# Reshaping a minibinder against a Hymenobacter VOC family protein

The binder covers a largely hydrophobic stretch of strands and bordering loops on a VOC family protein from Hymenobacter. It has 92 residues and meets this surface with two helices. Every structure and outcome here is computed rather than measured.

Target sequence: MATMSSESATSTLTLYVPPDTWPSVVEYYSVALGQEPNPAGPPEAVLLLPDGGELHIIATNDSQQLTPRAEPLFLNLTDVDLVENAYRIAIRLGATPKIPLQTIDVFPVLATETSQTGHVHLTLASVTFTSKTALGTDTTLGVLHNPNW

Starting binder: SLASVTFTFKLKSKKGEKEVEMELDENNSAEEIIRKLKELLEEMAKFIEENKDDEDVEMEIESEEKNGYDKDLIEFVKVVARNAFKMFLKRR

A model of the two together, with the target as the first chain:
Amino acid sequence: MATMSSESATSTLTLYVPPDTWPSVVEYYSVALGQEPNPAGPPEAVLLLPDGGELHIIATNDSQQLTPRAEPLFLNLTDVDLVENAYRIAIRLGATPKIPLQTIDVFPVLATETSQTGHVHLTLASVTFTSKTALGTDTTLGVLHNPNW
Amino acid sequence: SLASVTFTFKLKSKKGEKEVEMELDENNSAEEIIRKLKELLEEMAKFIEENKDDEDVEMEIESEEKNGYDKDLIEFVKVVARNAFKMFLKRR
Repeated sequence: MATMSSESATSTLTLYVPPDTWPSVVEYYSVALGQEPNPAGPPEAVLLLPDGGELHIIATNDSQQLTPRAEPLFLNLTDVDLVENAYRIAIRLGATPKIPLQTIDVFPVLATETSQTGHVHLTLASVTFTSKTALGTDTTLGVLHNPNW
Repeated sequence: SLASVTFTFKLKSKKGEKEVEMELDENNSAEEIIRKLKELLEEMAKFIEENKDDEDVEMEIESEEKNGYDKDLIEFVKVVARNAFKMFLKRR
């Protein structure tokens, strides 16, 4: 799931990419979201986000549409395996780790052995793509797993 | 000069408020950033547990960067904090 802000959790997200990079971008998000797009053919691929929204990946030559994103895209995935797969394919597609894949375990200071209140596991990474090799834009993509989603 | 950022996480409830500050600079390794995030999340979890009877616990995040700190890392920290906050609220 791409998370821009909490206010947009269920809205449609559209990514415009050059036709030459469109297949790679579709492959990346298909692996990260663990699904085949529907529709799946150029110029458009559509994938379902975990929050019920849609990700539309559209091939275009329109320079106005291809303006790089001002904000990084973060995927808020529902499965640790998807986070790991998204990280692995990002590296294969030329991304550089900014925060390497890892897990944070949080226990509240007041937690005891008989209480798991407030215990949280996060598996996360942040990577950087160069715009001219894999995704066609200068952006940073992060992958975040939230085990309670 | 040194690129840096200061985050302020303001946690609010009916009973009171708490601020947690986090400072990062361009010399911090990924490991150091994760350690600081974990410390923040622990303080957040403690505040939420101490206020488990309050339906209206809130968090506001502010940041002030200097000398061009990495904008993507700023957003990464904010996204992690927001998601963890939601998880802690759901688990209480």

Each mutant carries replacements in the binder and is compared with the working design, the best so far.

## 1. D70Q, D72S and F76M

With D70Q, D72S and F76M, predicted binding is greatly reduced. Both binder aspartates give up salt bridges to target Lys98, although Ser72 finds a hydrogen bond to target Asp138. On helix 2, flexible Met76 loses the ring's contacts with target Phe74, Leu124 and Ser126. Lost charge pairing and poorer packing may both contribute.

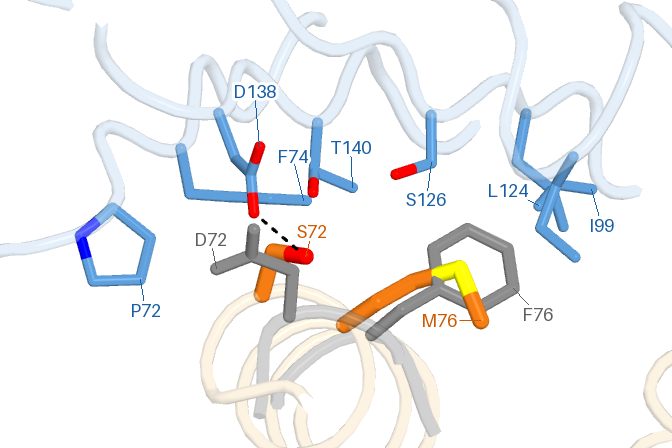
F76M and D72S near target Pro72, Phe74 and Ile99, with old side chains gray, new ones orange and target residues blue. Throughout, dashed lines are the polar contacts of just the one model drawn; the description keeps to bonds found in a majority of the models.

## 2. A30Q, V80L and R91L

The combination A30Q, V80L and R91L is predicted to be damaging. Gln30 hydrogen-bonds to the backbone of target Lys98, and Leu80 still touches target Leu124. Leu91 cannot keep arginine's hydrogen bond to the target's His119 backbone. The binder shifts, possibly to accommodate the larger residues at 30 and 80.

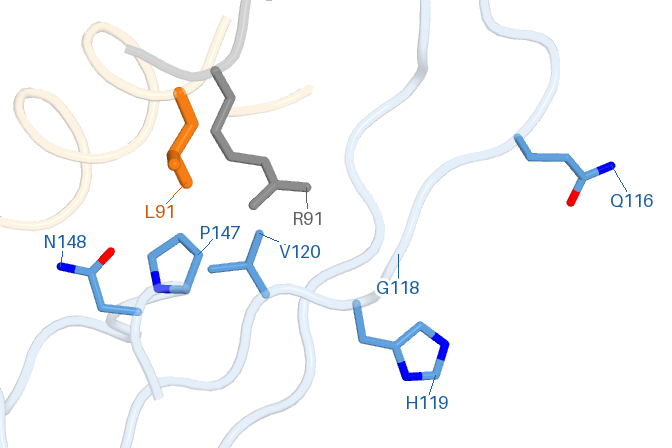
R91L near target His119, Val120 and Pro147.

## 3. I34T, E49K and L73Y

I34T, E49K and L73Y reduce predicted binding. Each adds a polar interaction with the target: Thr34 with Gln102, Lys49 with Glu113, and Tyr73 with the Lys98 backbone. However, the smaller Thr34 on helix 1 no longer reaches target Ile99, and the new bonds may not repay that lost hydrophobic contact.

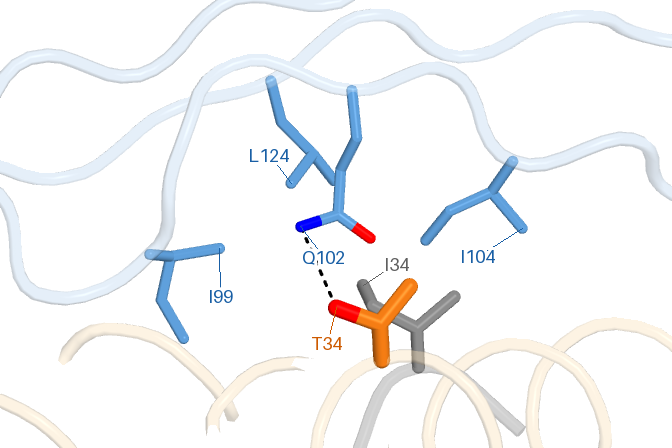
I34T beside target Ile99, Gln102 and Ile104.

## 4. I34T, E42Y and F76M

Predicted binding is sharply reduced for I34T, E42Y and F76M. Thr34 again leaves target Ile99, Met76 loses target Leu124 and Ser126, and Tyr42 only grazes the surface. Both helices thus give up hydrophobic contact, a likely source of the decline.

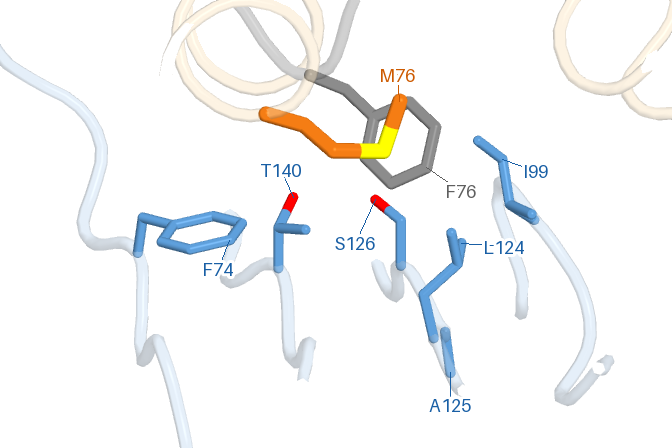
F76M among target Phe74, Ile99, Leu124 and Ser126.

## 5. F76M, M87Y and F88M

Together, F76M, M87Y and F88M are predicted to be damaging. Met76 loses target Phe74 and Ser126, while Met88 loses target Val106. Tyr87 bonds to the backbone of target Asn146 but leaves Leu122 and Pro147. Methionine may cover these surfaces less well than a broad, rigid ring.

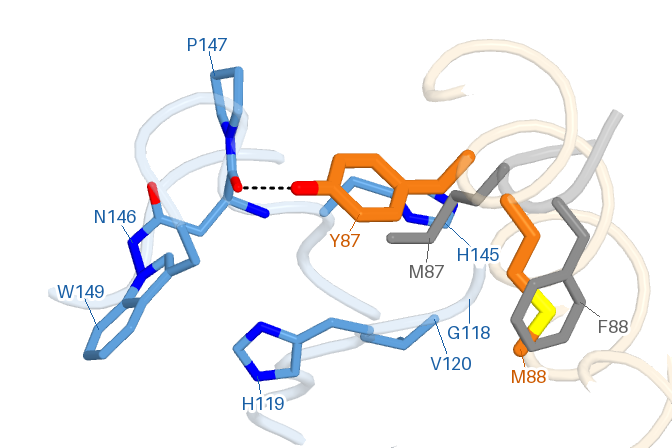
M87Y and F88M near target Val120, Asn146 and Pro147.

## 6. E75W, F76M and K86L

For E75W, F76M and K86L, predicted binding is reduced. Trp75 removes a negative charge near target Glu71 but loses target Phe74, and position 86 makes no lasting contact either way. Met76 again misses target Leu124 and Ser126. Its recurrence in weaker mutants suggests that phenylalanine fits better, although F76M is not tested alone.

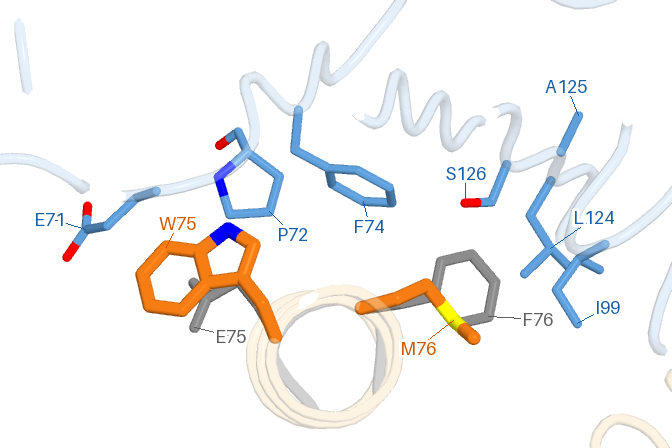
F76M and E75W near target Glu71, Pro72 and Phe74.

## 7. I34Q, D72Q and V80W

I34Q, D72Q and V80W are predicted to be severely damaging. The mutant cannot be placed reliably, so its contacts are unknown. Plausibly, Gln34 is too polar for target Ile99 and Ile104, neutral Gln72 forfeits the salt bridge to target Lys98, and Trp80 crowds target Leu124.

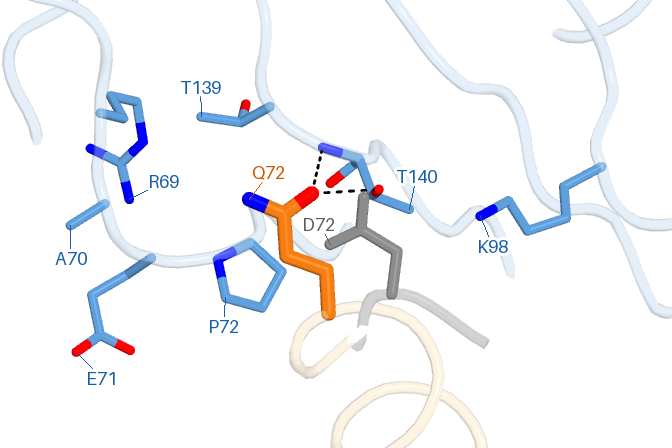
D72Q with target Pro72, Lys98 and Thr140.

## 8. E31D, V79W and R91L

Predicted binding is improved by E31D, V79W and R91L. On helix 2, Val79 touches only target Phe74, whereas tryptophan's large ring also reaches Leu75, Asn76, Val143 and Leu144. Asp31 merely brushes target Gln102, and Leu91 trades target His119 and Val120 for Asn148. Trp79 is the likeliest contributor, but all three replacements enter the working design.

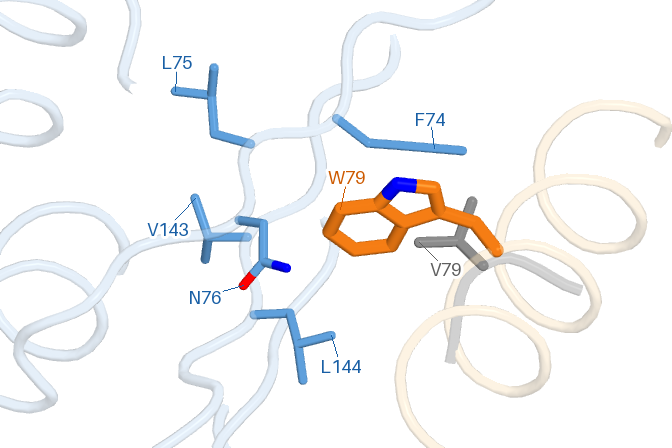
V79W against target Phe74, Leu75, Asn76, Val143 and Leu144.

## 9. W79D, N83Q and F88E

With W79D, N83Q and F88E, predicted binding is reduced. Asp79 retains only target Phe74, Gln83 loses the hydrogen bond to target Asn76, and Glu88 leaves target Val106. Carboxylates are costly to strip of water and probably substitute poorly for rings on these nonpolar patches.

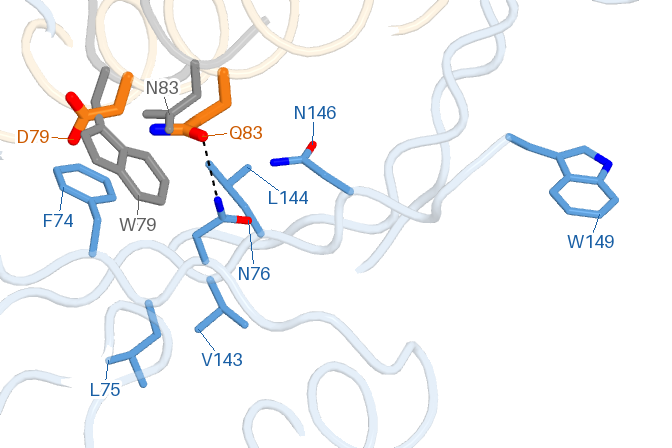
W79D and N83Q near target Phe74, Asn76 and Leu144.

## 10. L73A, N83D and L91F

The mutant with L73A, N83D and L91F shows reduced predicted binding. Ala73 is too short to reach target Ile99, and Asp83 switches its hydrogen bond from target Asn76 to Asn146. Phe91 meets target Trp149 and forms a backbone hydrogen bond with Gly118, apparently too little compensation.

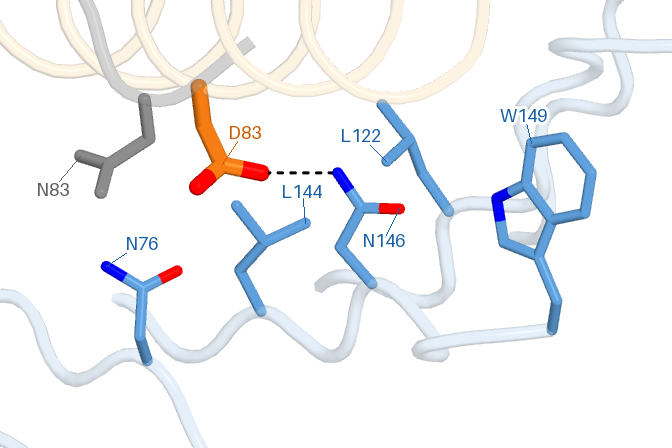
N83D near target Asn76, Leu144 and Asn146.

## 11. L41R, L73Q and V80N

L41R, L73Q and V80N greatly reduce predicted binding, and no dependable binding arrangement emerges. In the working design, Leu41 rests against target Ile104 and Val106, Leu73 against Ile99, and Val80 against Leu124. Charged or polar groups probably suit these hydrocarbon surfaces poorly.

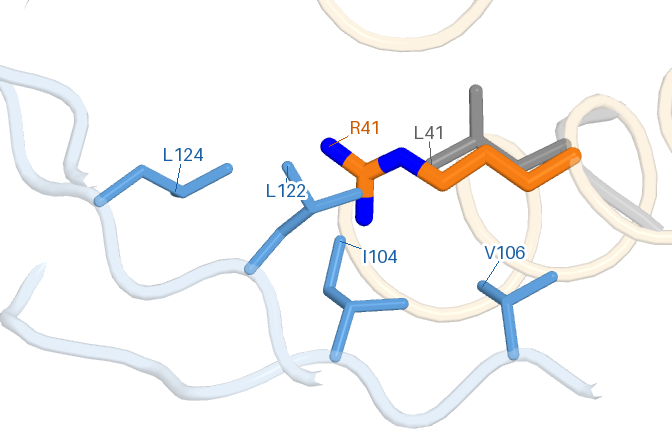
L41R laid onto the earlier design's pose, beside target Ile104 and Val106.

## 12. A45L, W79E and F88Y

A45L, W79E and F88Y are predicted to be damaging. Leu45 gains target Val106 and Val120, but Tyr88 leaves those same residues for Pro108. Glu79, like aspartate before it, keeps only target Phe74, again suggesting that tryptophan's breadth matters.

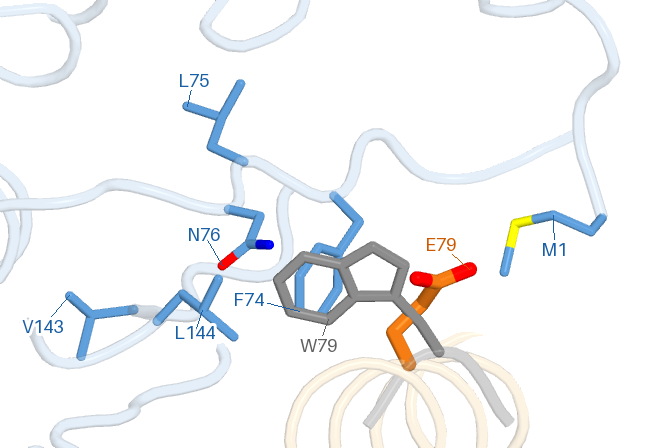
W79E near target Phe74, Val143 and Leu144.

## 13. E49F, E75A and M87S

The set E49F, E75A and M87S is predicted to be advantageous. Phe49 turns a glancing contact with target Pro108 into a closer one, and Ala75 adds target Pro72 while keeping Phe74. Ser87 exchanges methionine's contacts around target Val120 and Leu122 for a hydrogen bond to Asn146. Their separate contributions are unknown, and all three join the working design.

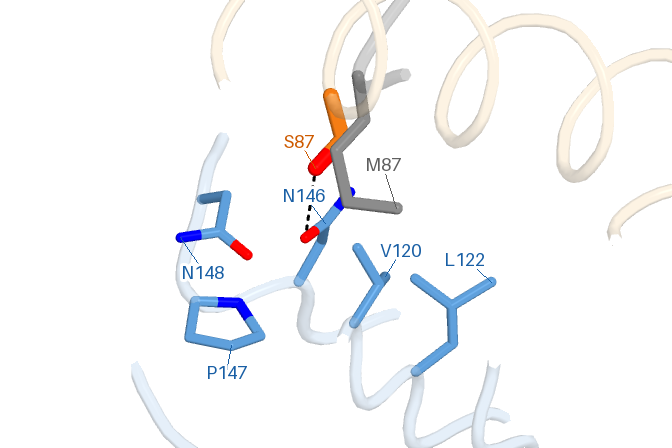
M87S near target Val120, Leu122 and Asn146.

## 14. L37F, D70N and K86D

Predicted binding is strongly reduced by L37F, D70N and K86D. Phe37 touches target Ile104 as leucine does, but Asn70 loses the salt bridge to target Lys98, and Asp86 brings a negative charge near target Glu7. Binder Trp79 also loses target Gly142 and Val143. Electrostatics and disturbed packing may share the cost.

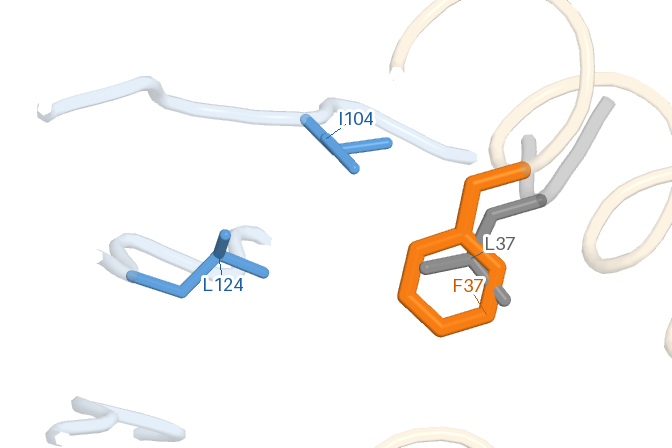
L37F beside target Ile104 and Leu124.

## 15. F49M, E50V and L91E

F49M, E50V and L91E leave predicted binding essentially unchanged. Met49 keeps target Pro108, Val50 loses only a faint touch on target Leu110, and Glu91 hydrogen-bonds to target Asn148. These positions facing the target's loops appear permissive. The working design stays as it is.

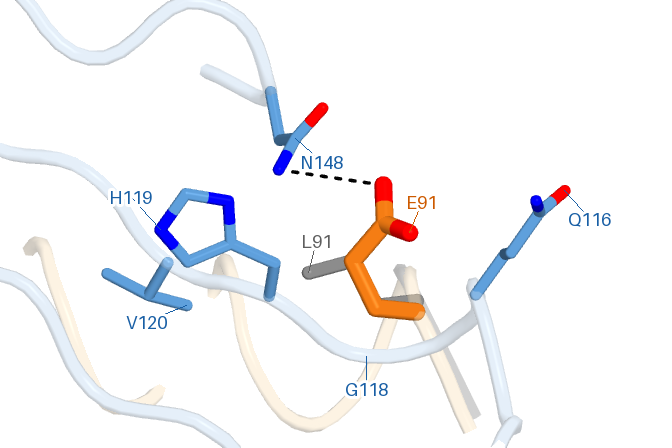
L91E near target Gly118 and Asn148.

## 16. A30L, L41M and K71L

A30L, L41M and K71L are predicted to be highly damaging. Leu30 gains target Ile99, Met41 extends from target Val106 to Ile104 and Leu122, and position 71 stays clear of the target. Yet binder Ile33 and Ile34 both lose Ile99. The larger Leu30 may displace them, though the contacts do not fully explain so large a decline.

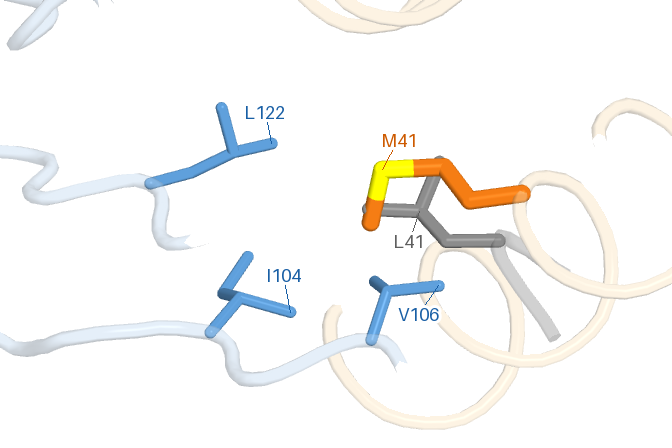
L41M among target Ile104, Val106 and Leu122.

## 17. K38P, F49N and A75E

K38P, F49N and A75E are predicted to be tolerated, with no clear gain. Pro38 still touches target Ile104, despite proline's tendency to disrupt helices. Asn49 moves from target Pro108 to Val109 and Leu110, while Glu75 keeps target Phe74. Neither Phe49 nor Ala75 therefore seems essential, and the working design is retained.

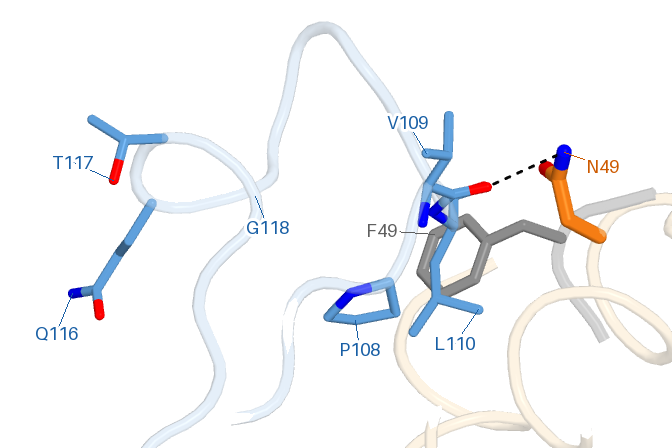
F49N near target Pro108, Val109 and Leu110.

## The final design

The best design is mutant 13, which carries E31D, E49F, E75A, V79W, M87S and R91L. Its predicted binding is greatly improved over the start, and its interface is modelled with confidence.

Final binder: SLASVTFTFKLKSKKGEKEVEMELDENNSADEIIRKLKELLEEMAKFIFENKDDEDVEMEIESEEKNGYDKDLIAFVKWVARNAFKSFLKLR

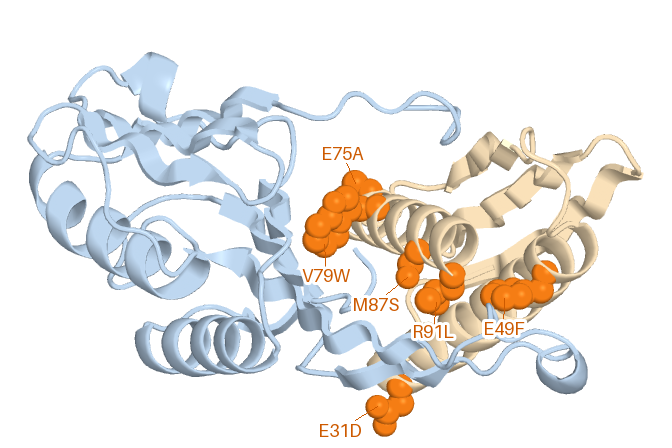
The final complex, with the target pale blue, the binder pale orange and side chains that differ from the start as orange spheres.

## What this target wants

Because replacements come in groups, preferences at single positions are inferences. The predictions favor an aromatic center on helix 2: Phe76 across target Phe74, Ile99 and Leu124, and Trp79 reaching target Val143 and Leu144. Binder Ile34, Leu41, Leu73, Val80 and Phe88 extend the hydrophobic cover over target Ile99, Ile104, Val106, Val120 and Leu124.

Around this center, the models favor Asp70 and Asp72 near target Lys98, asparagine at binder position 83, and a small polar Ser87 facing target Asn146. Binder positions 49, 75 and 91 accept more varied chemistry.

The predictions argue against making the hydrophobic residues polar or charged, trading the rings at 76 and 88 for methionine, enlarging Ala30 or Val80, and neutralizing the aspartates near target Lys98.